A tryptophan on one of the target's helices lies in the middle of this site, with nonpolar side chains nearby and lysines toward the edges. The target is a Retrotransposon Copia-like N-terminal domain-containing protein from Prunus, possibly just one domain of it, and the binder is a 65-residue minibinder. Every structure here is predicted, and every binding outcome is computed from those structures rather than measured.

Target sequence: MDRNNYLCWKTQFQDILEIHDLEEVVKSDARPDKKLADGSINPAYSKDKLVLSWIKATSSPQIKTLLIPCKTASEAWSLLGKRLSPLSKTYVRTLRDQIRTLKKESENMVAEYLMHAKSLYDSLVAAGSQMTNEELIKYILDGLGHDYKEFTTSLPLRSSLSFDGFYDLLRRNN

Starting binder: SSRSLKERIAEARDRAVDKDLDADEIFEALISVVESDDDDDDDDSAEVILVKDMLRMRNRFQYPQ

Here is the predicted structure of the unmutated complex.
């Protein structure tokens, strides 16, 4: 996990915590003692260390460095939210803006234009944002402009047109 | 005896925590227990599923694309 995919990671990590009834571990400000009075390992301490270890182990080396001073799962969770949530939101917004403003330059091949659009879409999905194939195809068509008007008007209307199906249709016209 | 995969995971966790192993060492200890087990008895325990879910997350998120 890094600043670009933090939101995607957070959603999936929270889902796993919820399924396993571990949400309180990242919400609690408690700092449980390592040992109980009888000298045995405190289950609350062991649980906290487990979640903390998974936060660190699912993080990129750069983010692991940021997490070094964190002693509890709650501390790590809070730090990530404060440091990475704004950066990940900005990254998603930038990707969405780049897709909305897609334009095929006349000197570029159609295949190059489509590969660029696909790359932006894959990055957006990896960052945890949702865009439908219909939305993506709409922005791609808008960026083709008037040079491709005949193709755009002849495109069959289908409720299940996939990006791969659209890609193949558009490639044949070039 | 009948030491289940769930019990082996709990013992490995508690041993690693007691020894103050770091986060990667704790994680590898738990993965080692899950990976060394027979196919017949690993599907039912919540603890096994949790370790497998976290392994899948590490494989997906540890290194940026």
């Amino acid at each position: 996990m890094d600043r670009n995919n933090y939101l995607c990671w957070k959603t999936q990590f929270q889902d796993i915590l919820e399924i396993h009834d571990l949400e309180e571990v990242v919400k609690s400000d408690a700092r449980p003692d390592k040992k109980l009075a009888d000298g045995s390992i405190n289950p609350a301490y062991s649980k906290d260390k487990l979640v903390l270890s998974w936060i660190k182990a699912t993080s990129s080396p750069q983010i692991k460095t940021l997490l070094i001073p964190c002693k509890t799962a709650s501390e790590a969770w809070s730090l990530l939210g404060k440091r990475l949530s704004p950066l990940s939101k900005t990254y998603v917004r930038t990707l969405r803006d780049q897709i909305r403003t897609l334009k095929k330059e006349s000197e570029n091949m159609v295949a190059e234009y489509l590969m660029h659009a696909k790359s932006l879409y894959d990055s957006l999905v990896a960052a945890g944002s949702q865009m439908t194939n219909e939305e993506l195809i709409k922005y791609i068509l808008d960026g083709l402009g008037h040079d491709y008007k005949e193709f755009t008007t002849s495109l069959p209307l289908r409720s299940s047109l996939s990006f791969d199906g659209f890609y193949d249709l558009l490639r044949r016209n070039n | 005896s009948s030491r289940s995969l769930k019990e082996r995971i709990a013992e490995a966790r508690d041993r690693a925590v007691d020894k103050d192993l770091d986060a990667d060492e704790i994680f590898e200890a738990l993965i080692s227990v899950v990976e060394s087990d027979d196919d017949d008895d690993d599907d039912d325990s919540a603890e096994v599923i949790l370790v497998k879910d976290m392994l899948r997350m590490r494989n997906r998120f540890q290194y940026p694309q």

The binder's first helix runs along target Ser46 and Leu50, near Lys34 and Lys35. Its second crosses target Ser53, Lys56 and that tryptophan, Trp54. Its third covers target Trp9, Phe13, Ile16 and His20, and its tail reaches the target's N-terminus. Each design mutates the baseline, meaning the best binder so far, and mutations always refer to binder positions.

Predicted binding, given Ala23Gln/Met57Trp, drops sharply. On helix 2, binder Gln23 adds target Leu52 to the alanine's contacts. On helix 3, Trp57 keeps the methionine's partners and also reaches target Trp54 and Thr58, while binder helix 1 loses a hydrogen bond to Ser46. The bulky ring may disturb how the binder sits, though neither mutation is tested alone.

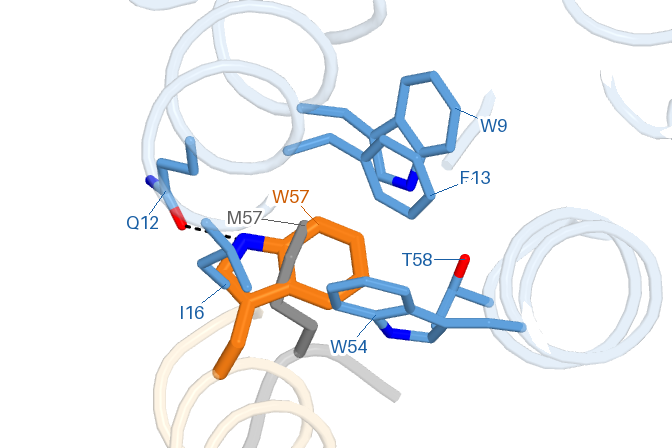
Met57Trp, with the old side chain gray, the new one orange, and target Trp9, Gln12, Phe13, Ile16, Trp54 and Thr58 blue. Here and below, any dashes link polar atoms that lie close in one sampled model; a bond that most other predictions lack is treated as absent in the text.

Once Ala23Leu/Leu50Gln is introduced, the modelled interaction weakens greatly. Binder Leu23 gains target Lys49 and Leu52, but Gln50 on helix 3 loses target Leu22, and helix 1 loses its hydrogen bonds to Ser46. Putting a polar amide where leucine met target His20, Leu22 and Trp54 is a plausible cost.

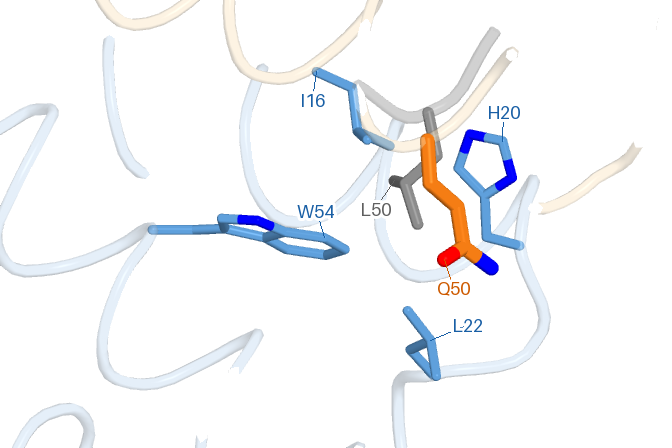
Leu50Gln beside target Ile16, His20, Leu22 and Trp54.

With Met57Pro/Gln62Asn, the complex is predicted to form far less readily. Binder Met57 lay against the target's aromatic patch, whereas Gln62 in the tail only grazed the surface. The mutant cannot be placed reliably, so its contacts are unknown. Proline lacks a backbone NH and probably disrupts helix 3.

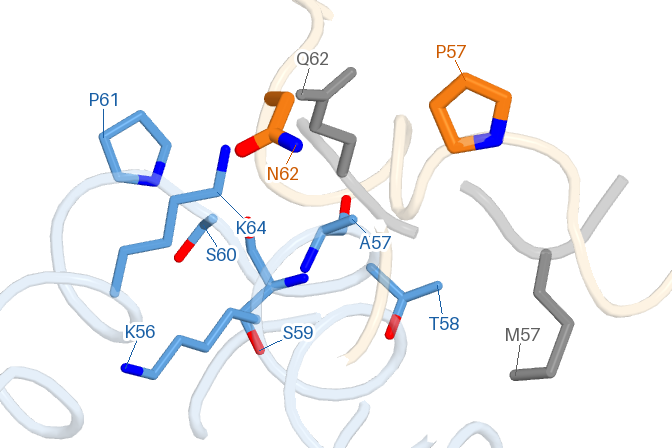
Met57Pro/Gln62Asn laid onto the baseline pose, with target Lys56 through Pro61 and Lys64.

Computed binding, given Asp14Glu/Phe61Ser, drops steeply. On helix 1, Glu14 fails to keep the aspartate's hydrogen bond to target Ser46. In the tail, Phe61 covered target Met1, Asn5, Cys8, Trp9 and Gln12, a surface the small, polar serine all but abandons. Either loss could matter.

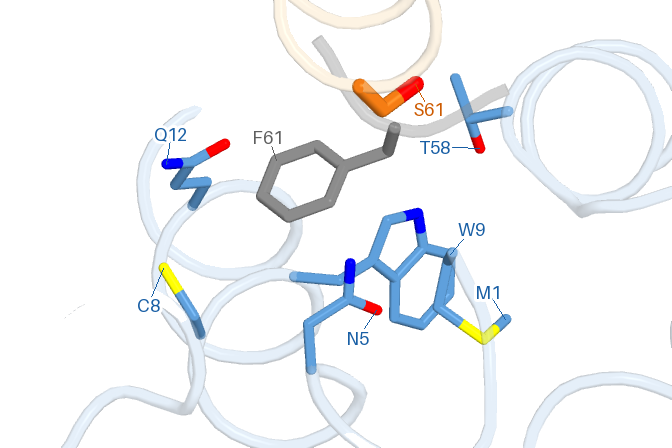
Phe61Ser near target Met1, Asn5, Cys8, Trp9, Gln12 and Thr58.

Once Val17Ile/Leu30Val is introduced, the predicted interaction strengthens, and this becomes the baseline. On helix 1, Ile17 retains target Tyr45, Ser46 and Lys49 and takes over the backbone hydrogen bond to Lys34 from binder Asp18. On helix 2, Val30 rests against target Leu50, which the leucine only brushed. The pair may let both helices settle more snugly.

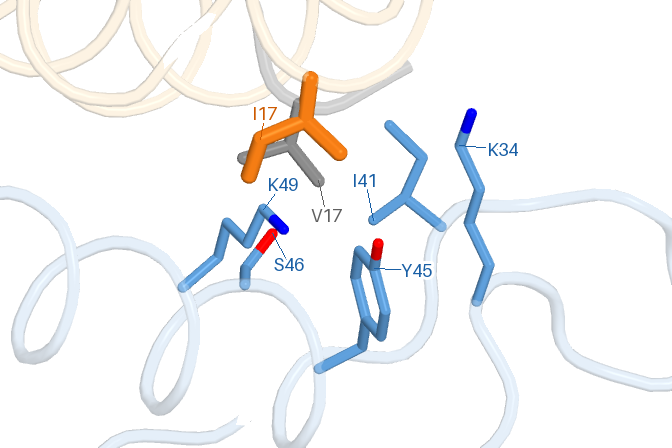
Val17Ile among target Lys34, Ile41, Tyr45, Ser46 and Lys49.

With Asp24Gln/Met57Phe, the complex is expected to form less readily. Neutral Gln24 on helix 2 gives up the salt bridge to target Lys64. Phe57 adds target Thr58, but binder Val30 comes off target Leu50. As with tryptophan, a ring here touches more without delivering a better design, although the lost charge could also explain it.

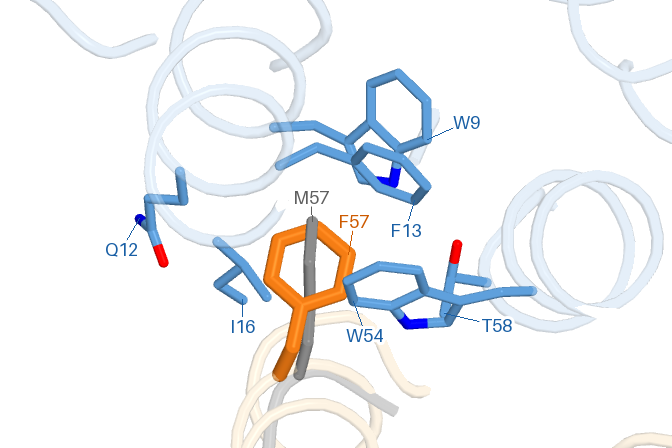
Met57Phe against target Trp9, Gln12, Phe13, Ile16, Trp54 and Thr58.

Modelled binding, given Ile49Met/Met54Phe on helix 3, drops. Met49 largely loses the isoleucine's contact with target His20. Phe54 keeps target Trp54 but trades Leu50 for Phe13 and Ile16, and binder Met57 and Val30 both lose packing. The rigid ring may be displacing its neighbours.

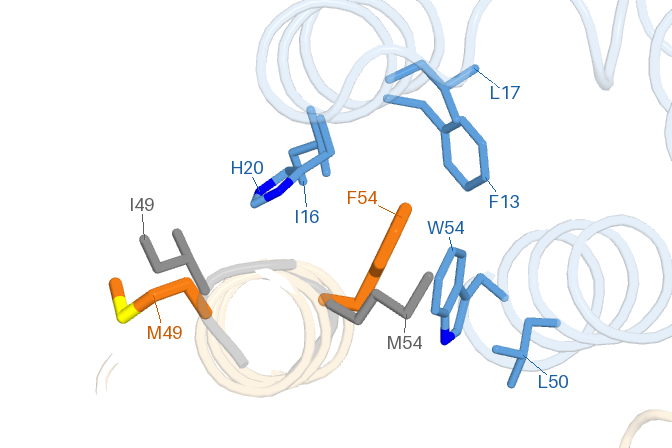
Ile49Met/Met54Phe with target Phe13, Ile16, Leu17, His20, Leu50 and Trp54.

Once Ile17Arg/Ile26Glu is introduced, the computed interaction weakens. Between them, the isoleucines covered target Tyr45, Ser46, Lys49 and Ser53. Arg17 now only skims the target, Glu26 on helix 2 finds no lasting partner, and the binder shifts. Charged groups seem poor substitutes for this packing, even with new polar contacts from binder Asp24.

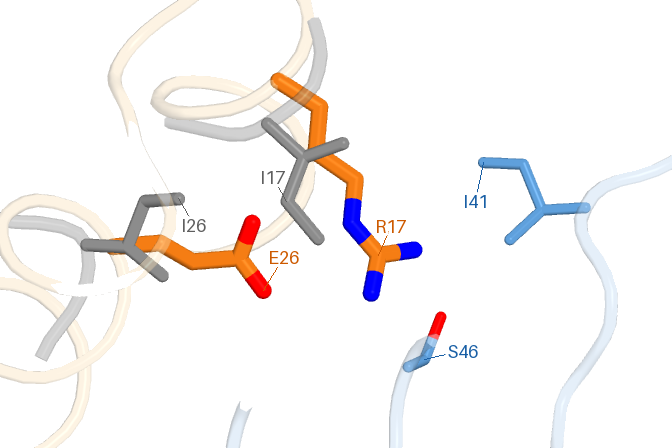
Ile17Arg/Ile26Glu near target Ile41 and Ser46, with the old binder laid onto the new pose.

With Asp14Tyr/Ala46Asp, the complex is predicted to form about as readily, so the baseline stays. Tyr14 lies against target Ile41 and Ser46 without the old hydrogen bond, while Asp46 on helix 3 gains one to target His20, which alanine hardly reached. The effects may cancel, or both may be small.

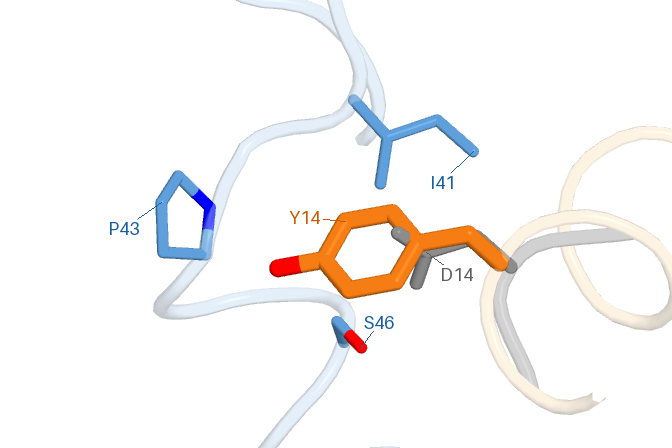
Asp14Tyr beside target Ile41, Pro43 and Ser46.

Predicted binding, given Arg13Ser/Asp24Lys, drops. Ser13 on helix 1 still touches target Leu50 and now hydrogen-bonds to Ser46. Lys24, however, replaces a salt bridge with a like charge near target Lys64 and makes no stable contact. That reversal is the likelier cause, in line with the Asp24Gln design.

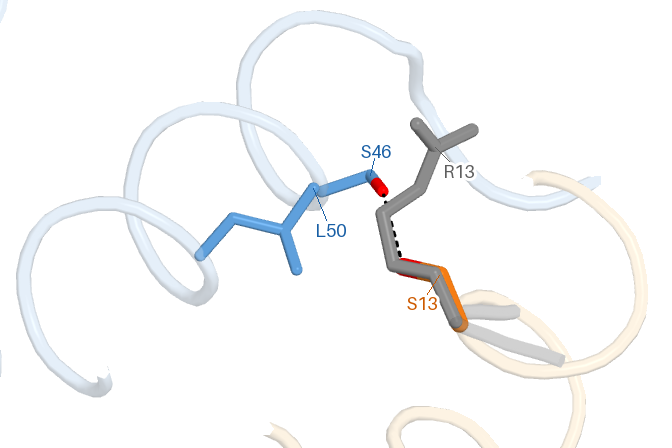
Arg13Ser beside target Ser46 and Leu50.

Once Ala23His/Phe61Met is introduced, the modelled interaction persists essentially unaltered, and neither mutation is kept. His23 reaches further than alanine and hydrogen-bonds to target Ser53 and Lys56. Of the phenylalanine's partners, Met61 keeps only target Trp9. That nonpolar contact may suffice, or the histidine may be offsetting a loss.

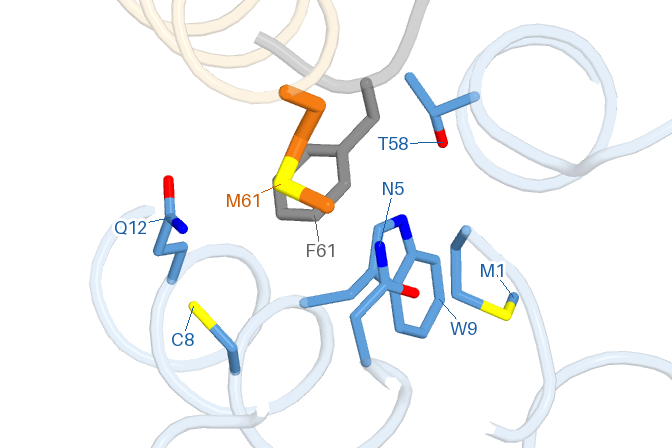
Phe61Met near target Met1, Asn5, Cys8, Trp9, Gln12 and Thr58.

With Asp18Glu/Arg60Glu, the complex is computed to form about as readily, leaving the baseline in place. Glu18 on helix 1 loses target Ile41 but preserves the salt bridge to Lys35. Glu60 on helix 3 still hydrogen-bonds to target Gln12, whose neutral amide can partner either charge, which may explain the tolerance.

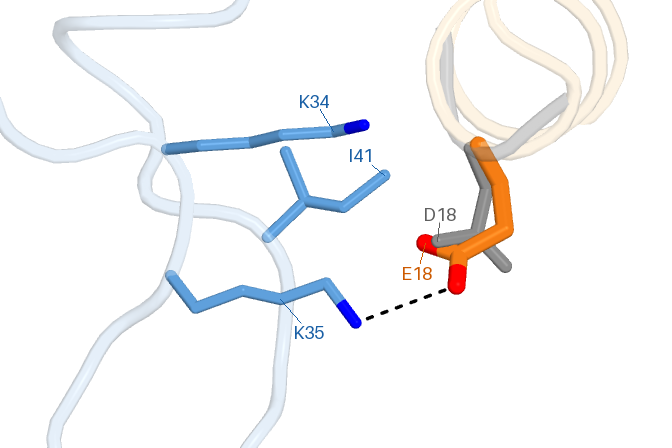
Asp18Glu with target Lys34, Lys35 and Ile41.

Predicted binding, given Arg13Leu/Ala23Asp, rises, and both mutations join the baseline. Asp23 keeps the alanine's contacts with target Ser53 and Lys56 and adds salt bridges to Lys49 and Lys56. Leu13 meets target Ser46 and Leu50 as arginine did, but without a positive charge. Both changes plausibly suit this lysine-rich face, so the credit cannot be divided.

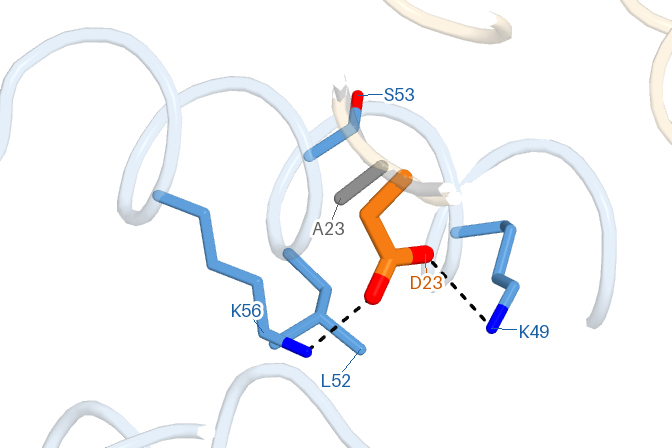
Ala23Asp among target Lys49, Leu52, Ser53 and Lys56.

Once Asp14Asn/Arg60Ile is introduced, the computed interaction remains much the same, and the baseline stands. Asn14 keeps target Ile41 but loses the hydrogen bond to Ser46, and Ile60 cannot make the arginine's hydrogen bond to target Gln12. Neither bond appears essential, perhaps because water competes for them.

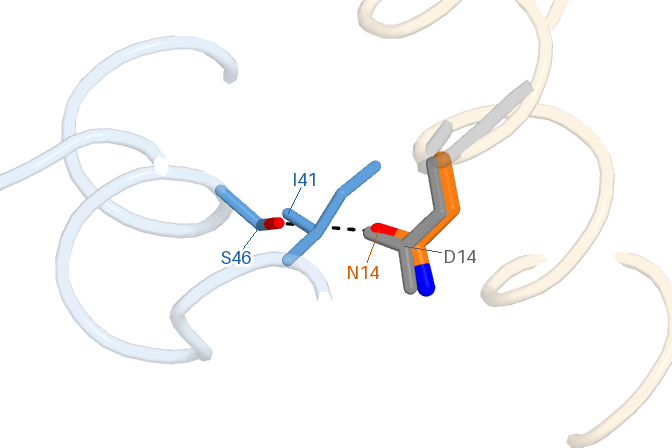
Asp14Asn beside target Ile41 and Ser46.

With Leu13Ile/Phe61His, the complex is expected to form less readily. Ile13, branched closer to the backbone, loses target Leu50. His61 keeps target Trp9 and Thr58 but leaves Met1, and it hydrogen-bonds to Gln12 in place of binder Arg60. Both mutations shed nonpolar contact, which likely accounts for the decline.

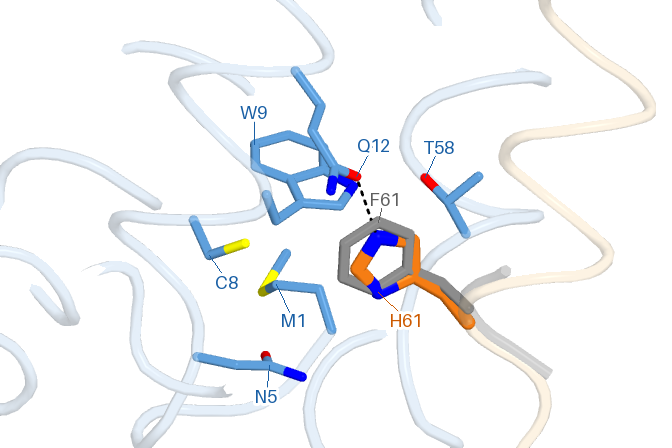
Phe61His near target Met1, Asn5, Cys8, Trp9, Gln12 and Thr58.

Modelled binding, given Phe27Tyr/Phe61Gln, drops sharply. Tyr27 on helix 2 meets target Ser53, Trp54 and Ala57 just as phenylalanine did. Gln61 exchanges packing against target Met1, Trp9 and Thr58 for a hydrogen bond to Gln12, while binder Arg60 and Tyr63 lose hydrogen bonding. The contacts implicate the tail, though burying the tyrosine hydroxyl could also be costly.

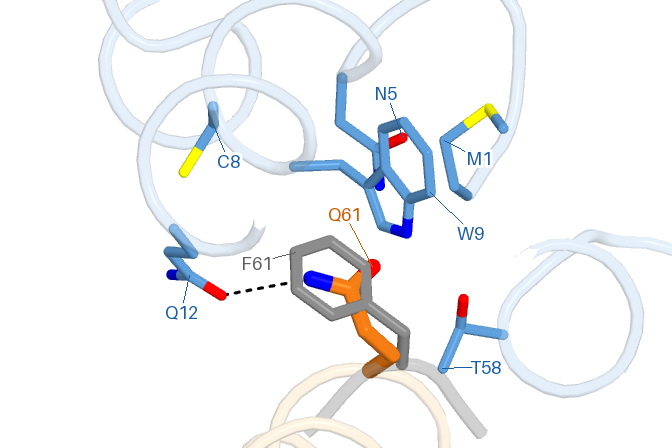
Phe61Gln with target Met1, Asn5, Cys8, Trp9, Gln12 and Thr58.

Once Asp18Leu/Phe61Asp is introduced, the predicted interaction weakens. Leu18 touches target Ile41 but forfeits the salt bridge to Lys35. Asp61 leaves target Trp9 and scarcely reaches Met1 or Thr58, and binder Tyr63 loses its hold on target Met1 and Ser59. A carboxylate seems ill suited to this largely nonpolar spot, though the lost salt bridge may contribute.

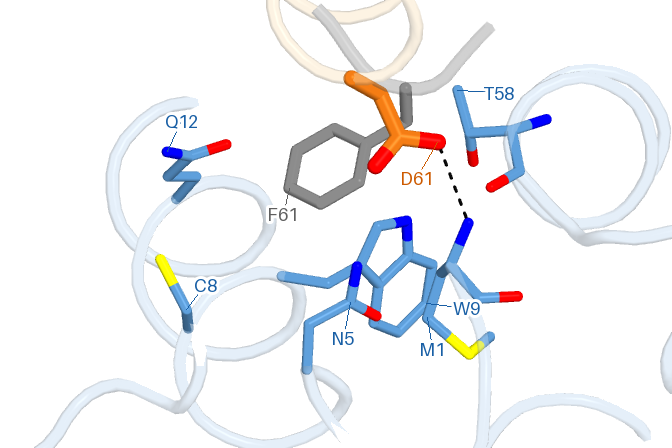
Phe61Asp near target Met1, Asn5, Cys8, Trp9, Gln12 and Thr58.

The best design overall carries Arg13Leu/Val17Ile/Ala23Asp/Leu30Val. It is predicted to bind far better than the starting binder, and its interface is modelled with confidence.

Final binder: SSRSLKERIAEALDRAIDKDLDDDEIFEAVISVVESDDDDDDDDSAEVILVKDMLRMRNRFQYPQ

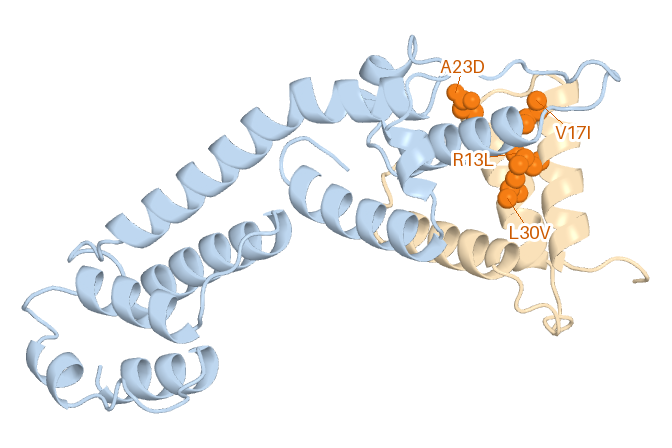
The whole final complex, with the target pale blue, the binder pale orange and the side chains that differ from the start as orange spheres.

Against this target, the predictions favor a nonpolar centre with acidic residues facing the lysines. Binder Phe27, Met54 and Met57 surround target Trp54, and Met57 also spans Trp9, Phe13 and Ile16. Aliphatic side chains fill out the surface: Leu13 and Val30 on target Leu50, Ile17 along target Tyr45 and Lys49, and binder Ile49 and Leu50 by target His20. Position 61 appears to need a nonpolar group against target Trp9, with phenylalanine retained and methionine a possible substitute. Binder Asp18, Asp20, Asp23 and Asp24 supply the acids for target Lys35, Lys34, the Lys49 and Lys56 pair, and Lys64, respectively. Positions 14 and 60 look more permissive, although Glu14 appears in a much poorer design.

The predictions argue against rings or proline at binder position 57, phenylalanine at 54, polar residues at 50 or 61, charges at 17 and 26, and removing the acid at 24. Since every mutation comes paired with another, each of these preferences is an inference, best supported where it recurs, at positions 24, 57 and 61.